# Side-chain swaps in a nanobody against a Pseudomonas ferredoxin

The target was a ferredoxin from Pseudomonas, with this sequence: MTATTPKRRRGRVAEDEIQSKPEWSQIPEHTRHVMLCTGPRCVQRGALPLWKVLRRELLVANRIETTDGVLLTRSHCQFPCNLGPVLTVYPDRCWYRVANAEDAQRLVREHLIEGQPVPDLLLNGQVS

The starting nanobody (VHH) was: QVQLVESGGALVQPGGSLRLSCAASGFTFSDYITRWYRQAPGKEREWVAGMADDGSITSYEDSVKGRFTISRDDARNTVYLQMNSLKPEDTAVYYCNVEIDRDYWGQGTQVTVSS

The site centred on a helical stretch of the target carrying K52, R55, R56, E57, L59, V60 and A61. It also took in the loop residues N62, I64 and E65, along with K21 and E23 from earlier in the chain. A binder therefore faced a small hydrophobic patch ringed by charged and polar groups.

All structures and binding outcomes here were computed, and none was measured at the bench. Residues are numbered sequentially along each chain, with no antibody numbering scheme. Each variant was built on, and compared with, the best design up to that point, which I call the baseline.

## 1. I33->V

Predicted engagement of the target intensified with the I33->V variant. The starting nanobody had no reliable docked position, whereas this one settled with V33, in CDR1, against the target's L59 and V60.

Valine keeps the hydrophobic, beta-branched character of isoleucine but is one carbon shorter. That plausibly let CDR1 sit more comfortably on the helix, although there was no trustworthy starting pose to compare with. This variant became the baseline.

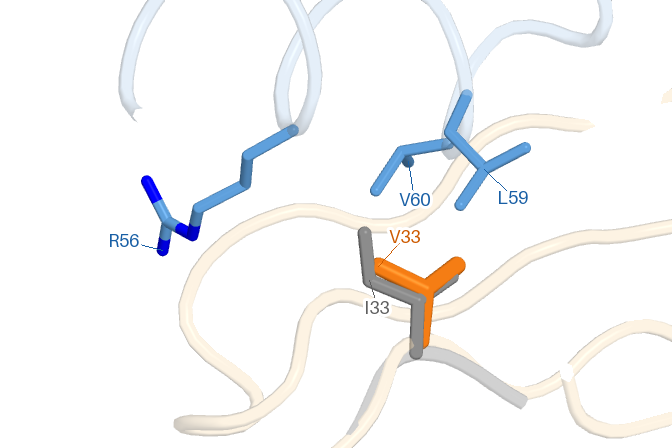
The I33->V swap beside target R56, L59 and V60, with the old side chain in gray, the new one in orange and target residues in blue. These views use one predicted model apiece and draw its polar contacts as dashes; the description keeps to bonds found in a majority of the models.

## 2. I57->S + D103->N

With I57->S + D103->N, the modelled complex seemed more tightly bound. In CDR2, I57 had rested on the target's V60, while the smaller serine only grazed V60 and E57. Position 103, in CDR3, made no lasting contact as either aspartate or asparagine.

A small polar residue may suit the border between a hydrophobic patch and a glutamate, and removing a negative charge at 103 could have acted indirectly. The contacts did not show which mattered. Both swaps were carried forward.

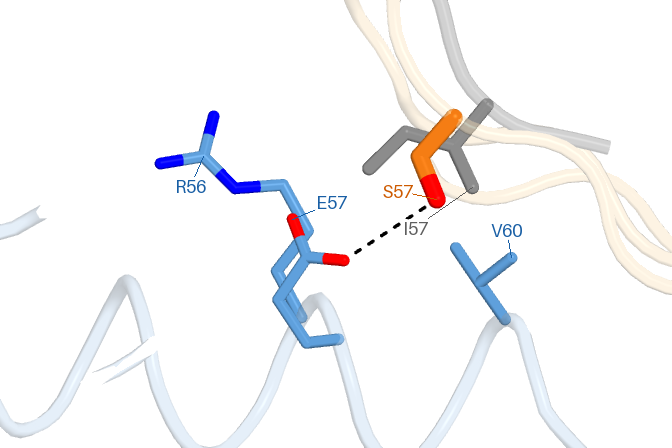
The I57->S swap near target R56, E57 and V60.

## 3. G50->N + E99->D

The G50->N + E99->D pair modified CDR2 and CDR3, and predicted affinity fell sharply. The nanobody could no longer be placed with confidence. In the baseline, G50 had just brushed the target's V60, while E99 formed a salt bridge with target R55 and lay against L59.

Asparagine put a larger, polar group where the hydrophobic patch approached the binder's backbone. Aspartate kept the charge at 99 but shortened its reach. Either could have contributed, and neither was kept.

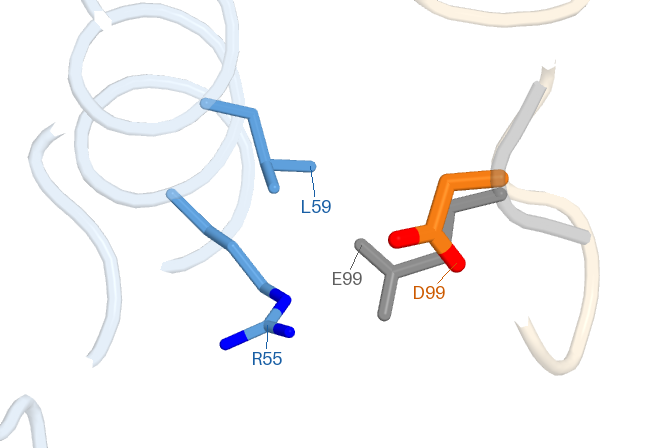
The E99->D swap near target R55 and L59, with the variant laid onto the earlier design's pose.

## 4. V33->I

The V33->I variant showed reduced binding to the target in the prediction. This time the isoleucine design did dock, and I33 touched the same target residues as V33 had: R56, L59 and V60.

Since the partners were unchanged, the difference probably lay in how well the extra carbon fitted among them. The result agreed with the first variant in favoring valine, which stayed in the baseline.

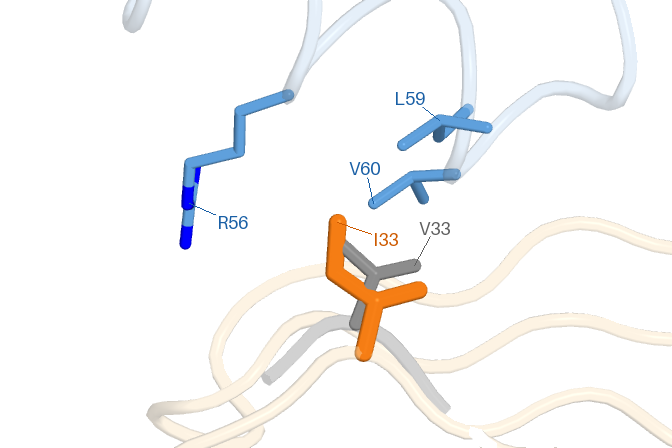
The V33->I swap against target R56, L59 and V60.

## 5. R35->Q

Predicted affinity for the R35->Q variant went down steeply, and no dependable pose remained. The binder's R35, in CDR1, had been lying against the target's L59.

Arginine is easily thought of as just a charge, but its long stem also offers a packing surface for a leucine. Glutamine is shorter and neutral, so it may have left L59 poorly covered or lost a useful electrostatic contribution. The baseline kept R35.

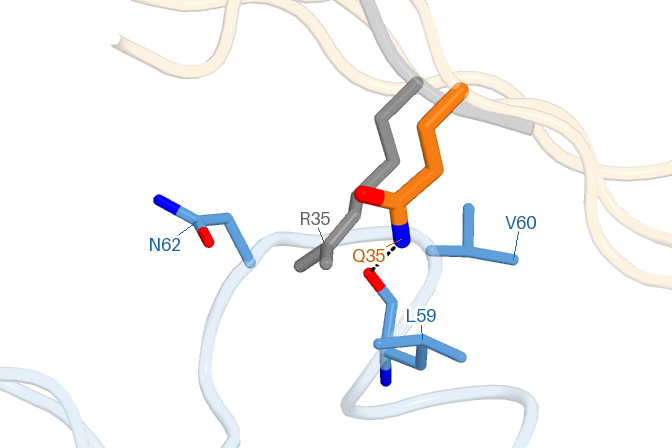
The R35->Q swap near target L59, V60 and N62.

## 6. V33->T + S59->L

Computed engagement of the target waned dramatically with V33->T + S59->L, leaving no well-defined complex. Beforehand, V33 had been nestled against target R56, L59 and V60, and the binder's S59, in CDR2, had sat on target V60 and A61.

Threonine is shaped much like valine but replaces a methyl with a hydroxyl, which is costly to bury against hydrocarbon. Leucine added bulk where a small serine already reached the helix. Both are plausible problems, but the pair could not separate them, and both swaps were dropped.

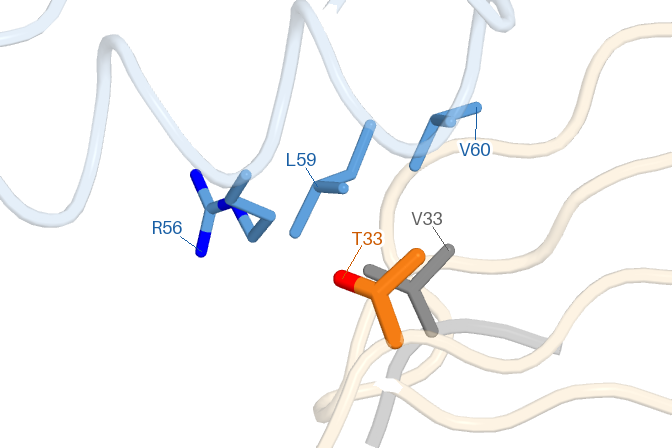
The V33->T swap near target R56, L59 and V60.

## 7. V33->I + S57->I

With V33->I + S57->I, the predicted complex seemed more loosely bound. I33 again met target R56, L59 and V60. I57 leaned on V60, replacing the serine's faint contact with that residue and E57.

Isoleucine at 33 had already done worse on its own, so this variant said little about 57. It did show that restoring hydrophobic contact there was not enough to compensate. The baseline stood.

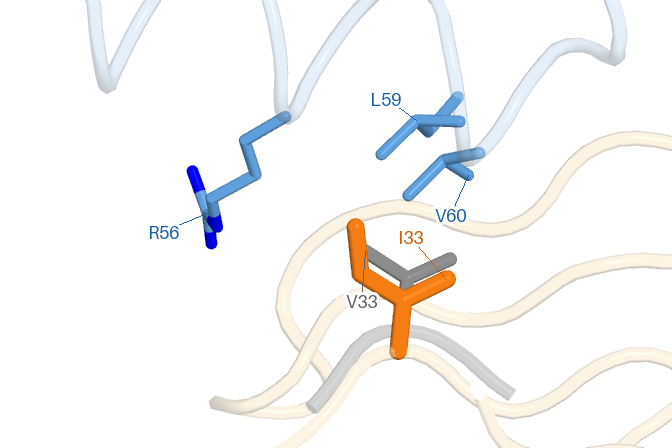
The V33->I swap alongside target R56, L59 and V60.

## 8. V33->L + S57->T

After V33->L + S57->T, the binder's expected affinity fell a long way, and its position on the target became uncertain. V33 had occupied the spot by target R56, L59 and V60, while S57 had only skimmed E57 and V60.

Leucine is larger than valine and branches farther from the backbone, so a poor fit at 33 would be consistent with the isoleucine results. Threonine also added a branch at 57, however, and its share of the loss was unknown. Neither swap went forward.

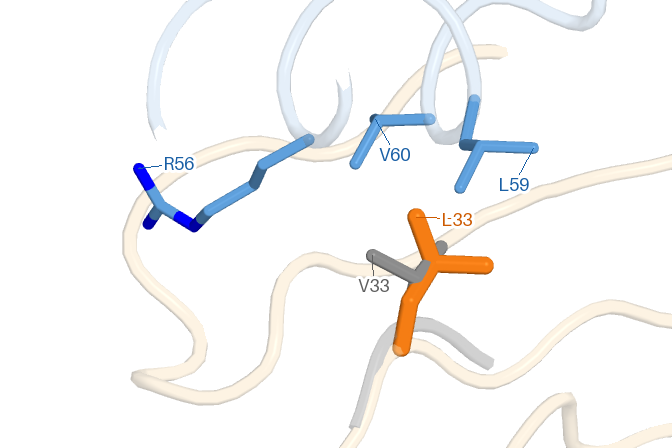
The V33->L swap near target R56, L59 and V60.

## 9. G50->A + D54->E

The G50->A + D54->E variant showed essentially unchanged binding in the model. Alanine's methyl made fuller contact with the target's V60 than glycine had. Also in CDR2, E54 gave up the slight contact that D54 had with target R56.

Elsewhere, the binder's S59 gained a hydrogen bond to the backbone of V60, but framework residue W47 lost its contact with target A61. The binder's R102 also came close to the target's K21, a like charge. These gains and losses may have cancelled, and the baseline was retained.

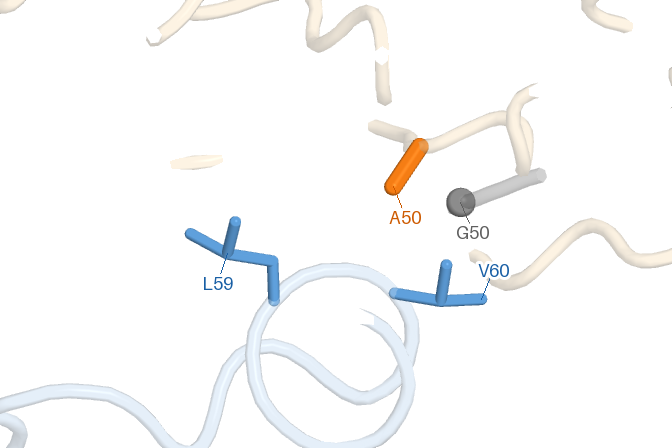
The G50->A swap beside target L59 and V60.

## 10. G50->L

Predicted affinity for the G50->L variant dropped heavily, and the model found no convincing way to dock it. Glycine had been only just in touch with the target's V60.

Leucine beside valine sounds attractive chemically, but it needs room. Alanine had been accommodated here, whereas the designs with asparagine and leucine both lost their poses. The simplest inference was a tight space with room for about a methyl group. G50 stayed.

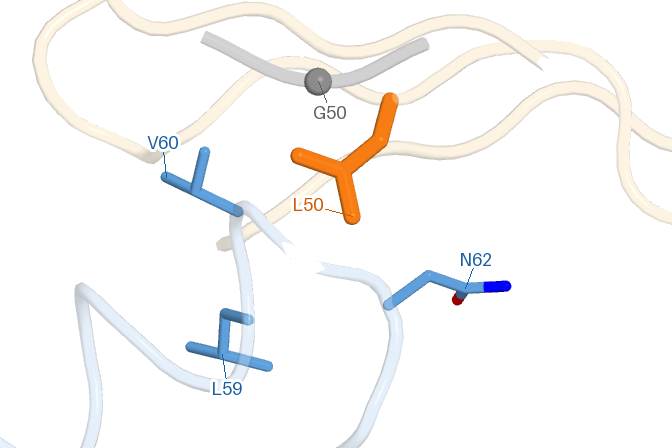
The G50->L swap near target L59, V60 and N62.

## 11. S57->V + E99->Y

Modelled engagement of the target waned with S57->V + E99->Y. Valine at 57 made only glancing contact with target V60 and no longer reached E57. Tyrosine at 99 traded the salt bridge to target R55 for a hydrogen bond and lay against both R55 and L59. Framework residue Y37 gained a hydrogen bond to target N62.

Losing the hydroxyl at 57 or the charge at 99 might have outweighed the new contacts, but the two could not be told apart. The pair was set aside.

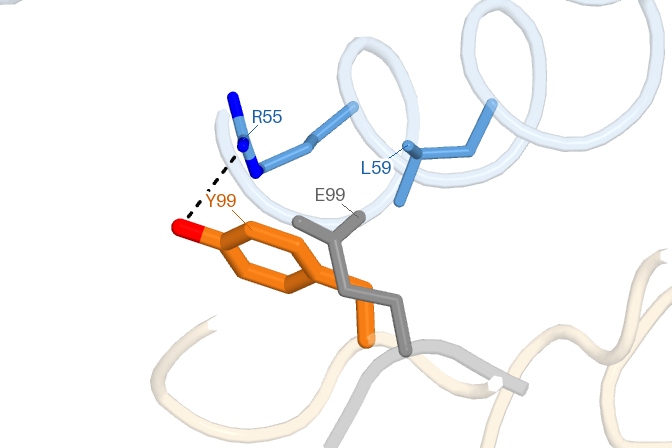
The E99->Y swap next to target R55 and L59.

## 12. T28->P + G55->R

With T28->P + G55->R, the computed complex seemed more tightly bound. Neither position 28 in CDR1 nor position 55 in CDR2 held a steady contact with the target, before or after.

Direct contacts therefore did not explain the gain. Proline restricts the backbone, and replacing glycine with arginine changes both flexibility and charge, so an effect on loop shape was possible. Both swaps entered the baseline.

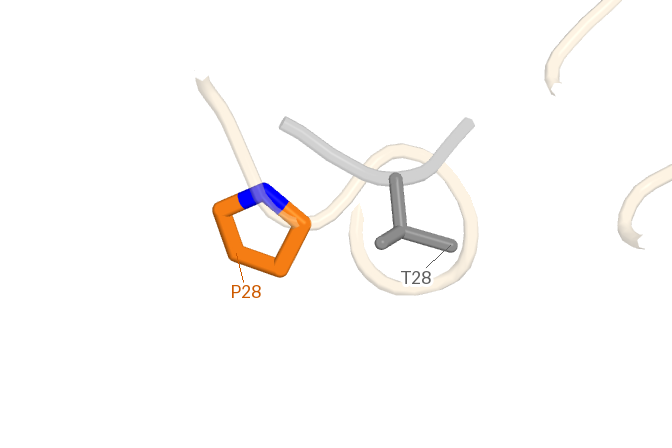
The T28->P swap, with the old binder laid onto the new pose and no target residue close enough to be drawn.

## 13. E99->A + D101->Y

The E99->A + D101->Y pair removed two acids from CDR3, and predicted affinity held roughly steady. A99 still touched the target's L59 but could not form the salt bridge to R55. Y101 lost the salt bridge that D101 had made with target K21 and found no stable partner. The hydrogen bond from binder Y37 to target N62 appeared again.

Those salt bridges were apparently dispensable in this setting, perhaps because exposed charges are nearly as well satisfied by water. The baseline did not change.

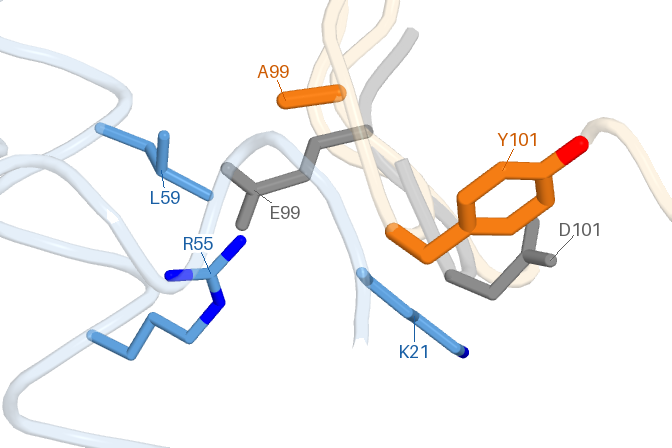
The E99->A and D101->Y swaps near target K21, R55 and L59.

## 14. S59->D

The S59->D variant showed about the same predicted binding as the baseline. Aspartate preserved the serine's contacts with target V60 and A61 and added a salt bridge to target R109.

The cost of stripping water from a carboxylate beside hydrophobic residues may have offset the new charge pair. With no clear gain, the binder kept S59.

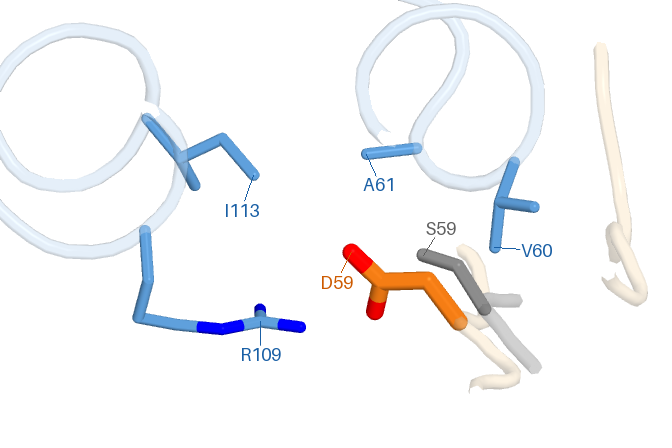
The S59->D swap among target V60, A61, R109 and I113.

## 15. T58->I + E99->Y

Predicted affinity for the T58->I + E99->Y variant went up. Position 58, in CDR2, only brushed the target's V60 with either side chain. Y99 gave up the salt bridge to target R55 but lay across R55, L59 and E65, hydrogen bonding to E65. The binder's R35 gained a hydrogen bond to the backbone of target L59, and Y37 formed its bond to target N62.

Tyrosine seemed well suited to this spot, with a ring for the leucine and the arginine stem, and a hydroxyl for the glutamate. Yet it had also been in variant 11, which did worse with a different companion swap, an earlier baseline and no E65 contact. Isoleucine favors extended backbones and may have helped indirectly, so the credit went to the pair. Both were carried forward.

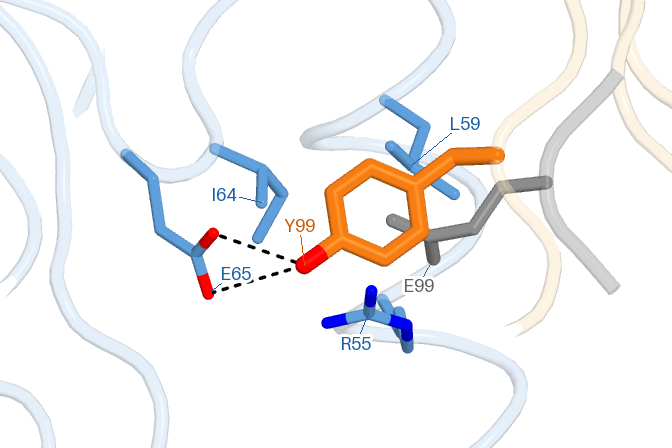
The E99->Y swap among target R55, L59, I64 and E65.

## 16. S57->Y

Predicted engagement of the target persisted more or less unchanged with S57->Y. In this baseline, S57 was hydrogen bonded to target E57 and rested on V60. Tyrosine lost that bond but spread over E57, V60 and R109, while the binder's W47 gained a hydrogen bond to the backbone of target V60.

Position 57 evidently had room for a large side chain, and the broader contact may simply have balanced the lost bond. Serine was kept.

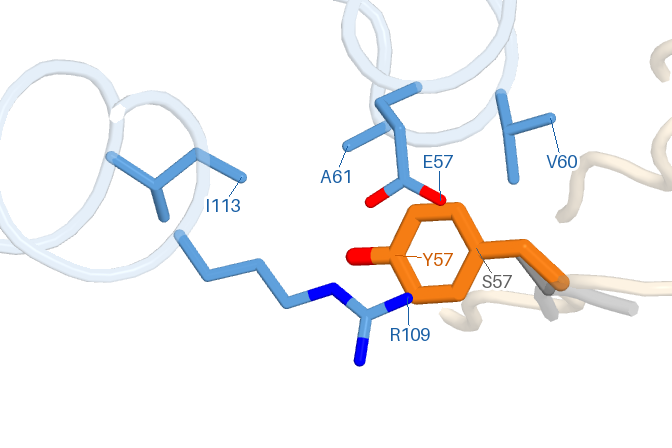
The S57->Y swap near target E57, V60 and R109.

## The best design and what the target wanted

The best design overall was variant 15, carrying T28->P + I33->V + G55->R + I57->S + T58->I + E99->Y + D103->N. It was predicted to bind far better than the start, although its interface was modelled with only moderate confidence.

Its sequence was: QVQLVESGGALVQPGGSLRLSCAASGFPFSDYVTRWYRQAPGKEREWVAGMADDRSSISYEDSVKGRFTISRDDARNTVYLQMNSLKPEDTAVYYCNVYIDRNYWGQGTQVTVSS

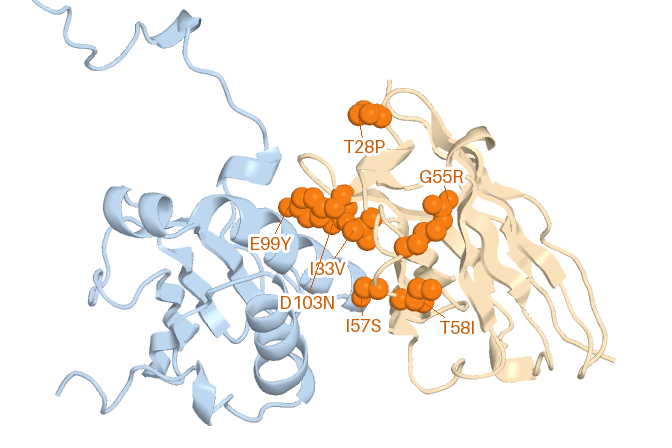
The whole final complex, with the target in pale blue, the binder in pale orange and side chains that differ from the start as orange spheres.

Above all, the predictions favored a close fit around the target's L59 and V60. On the binder, that meant a compact hydrophobic valine at 33, a long arginine at 35 covering L59 and reaching its backbone, and glycine or at most alanine at 50. The clearest things to avoid, each shown by a single swap, were isoleucine at 33, glutamine at 35 and leucine at 50. Threonine and leucine at 33 also looked risky, though they were only tried in pairs.

Around that core, the binder's W47 and Y37 covered target A61 and N62, and Y99, introduced alongside I58, linked target R55, L59 and E65. Positions 57 and 59 were more forgiving. Serine served at both, and tyrosine at 57 or aspartate at 59 did about as well, while no variant placing an aliphatic hydrophobe at either improved.

At the rim, the binder's D53, D54, D101 and R102 paired with the target's K52, R56, K21 and E23, respectively. Adding or removing salt bridges made little predicted difference in variants 13 and 14, so the predictions favored getting the fit over the hydrophobic patch right before adding charge pairs.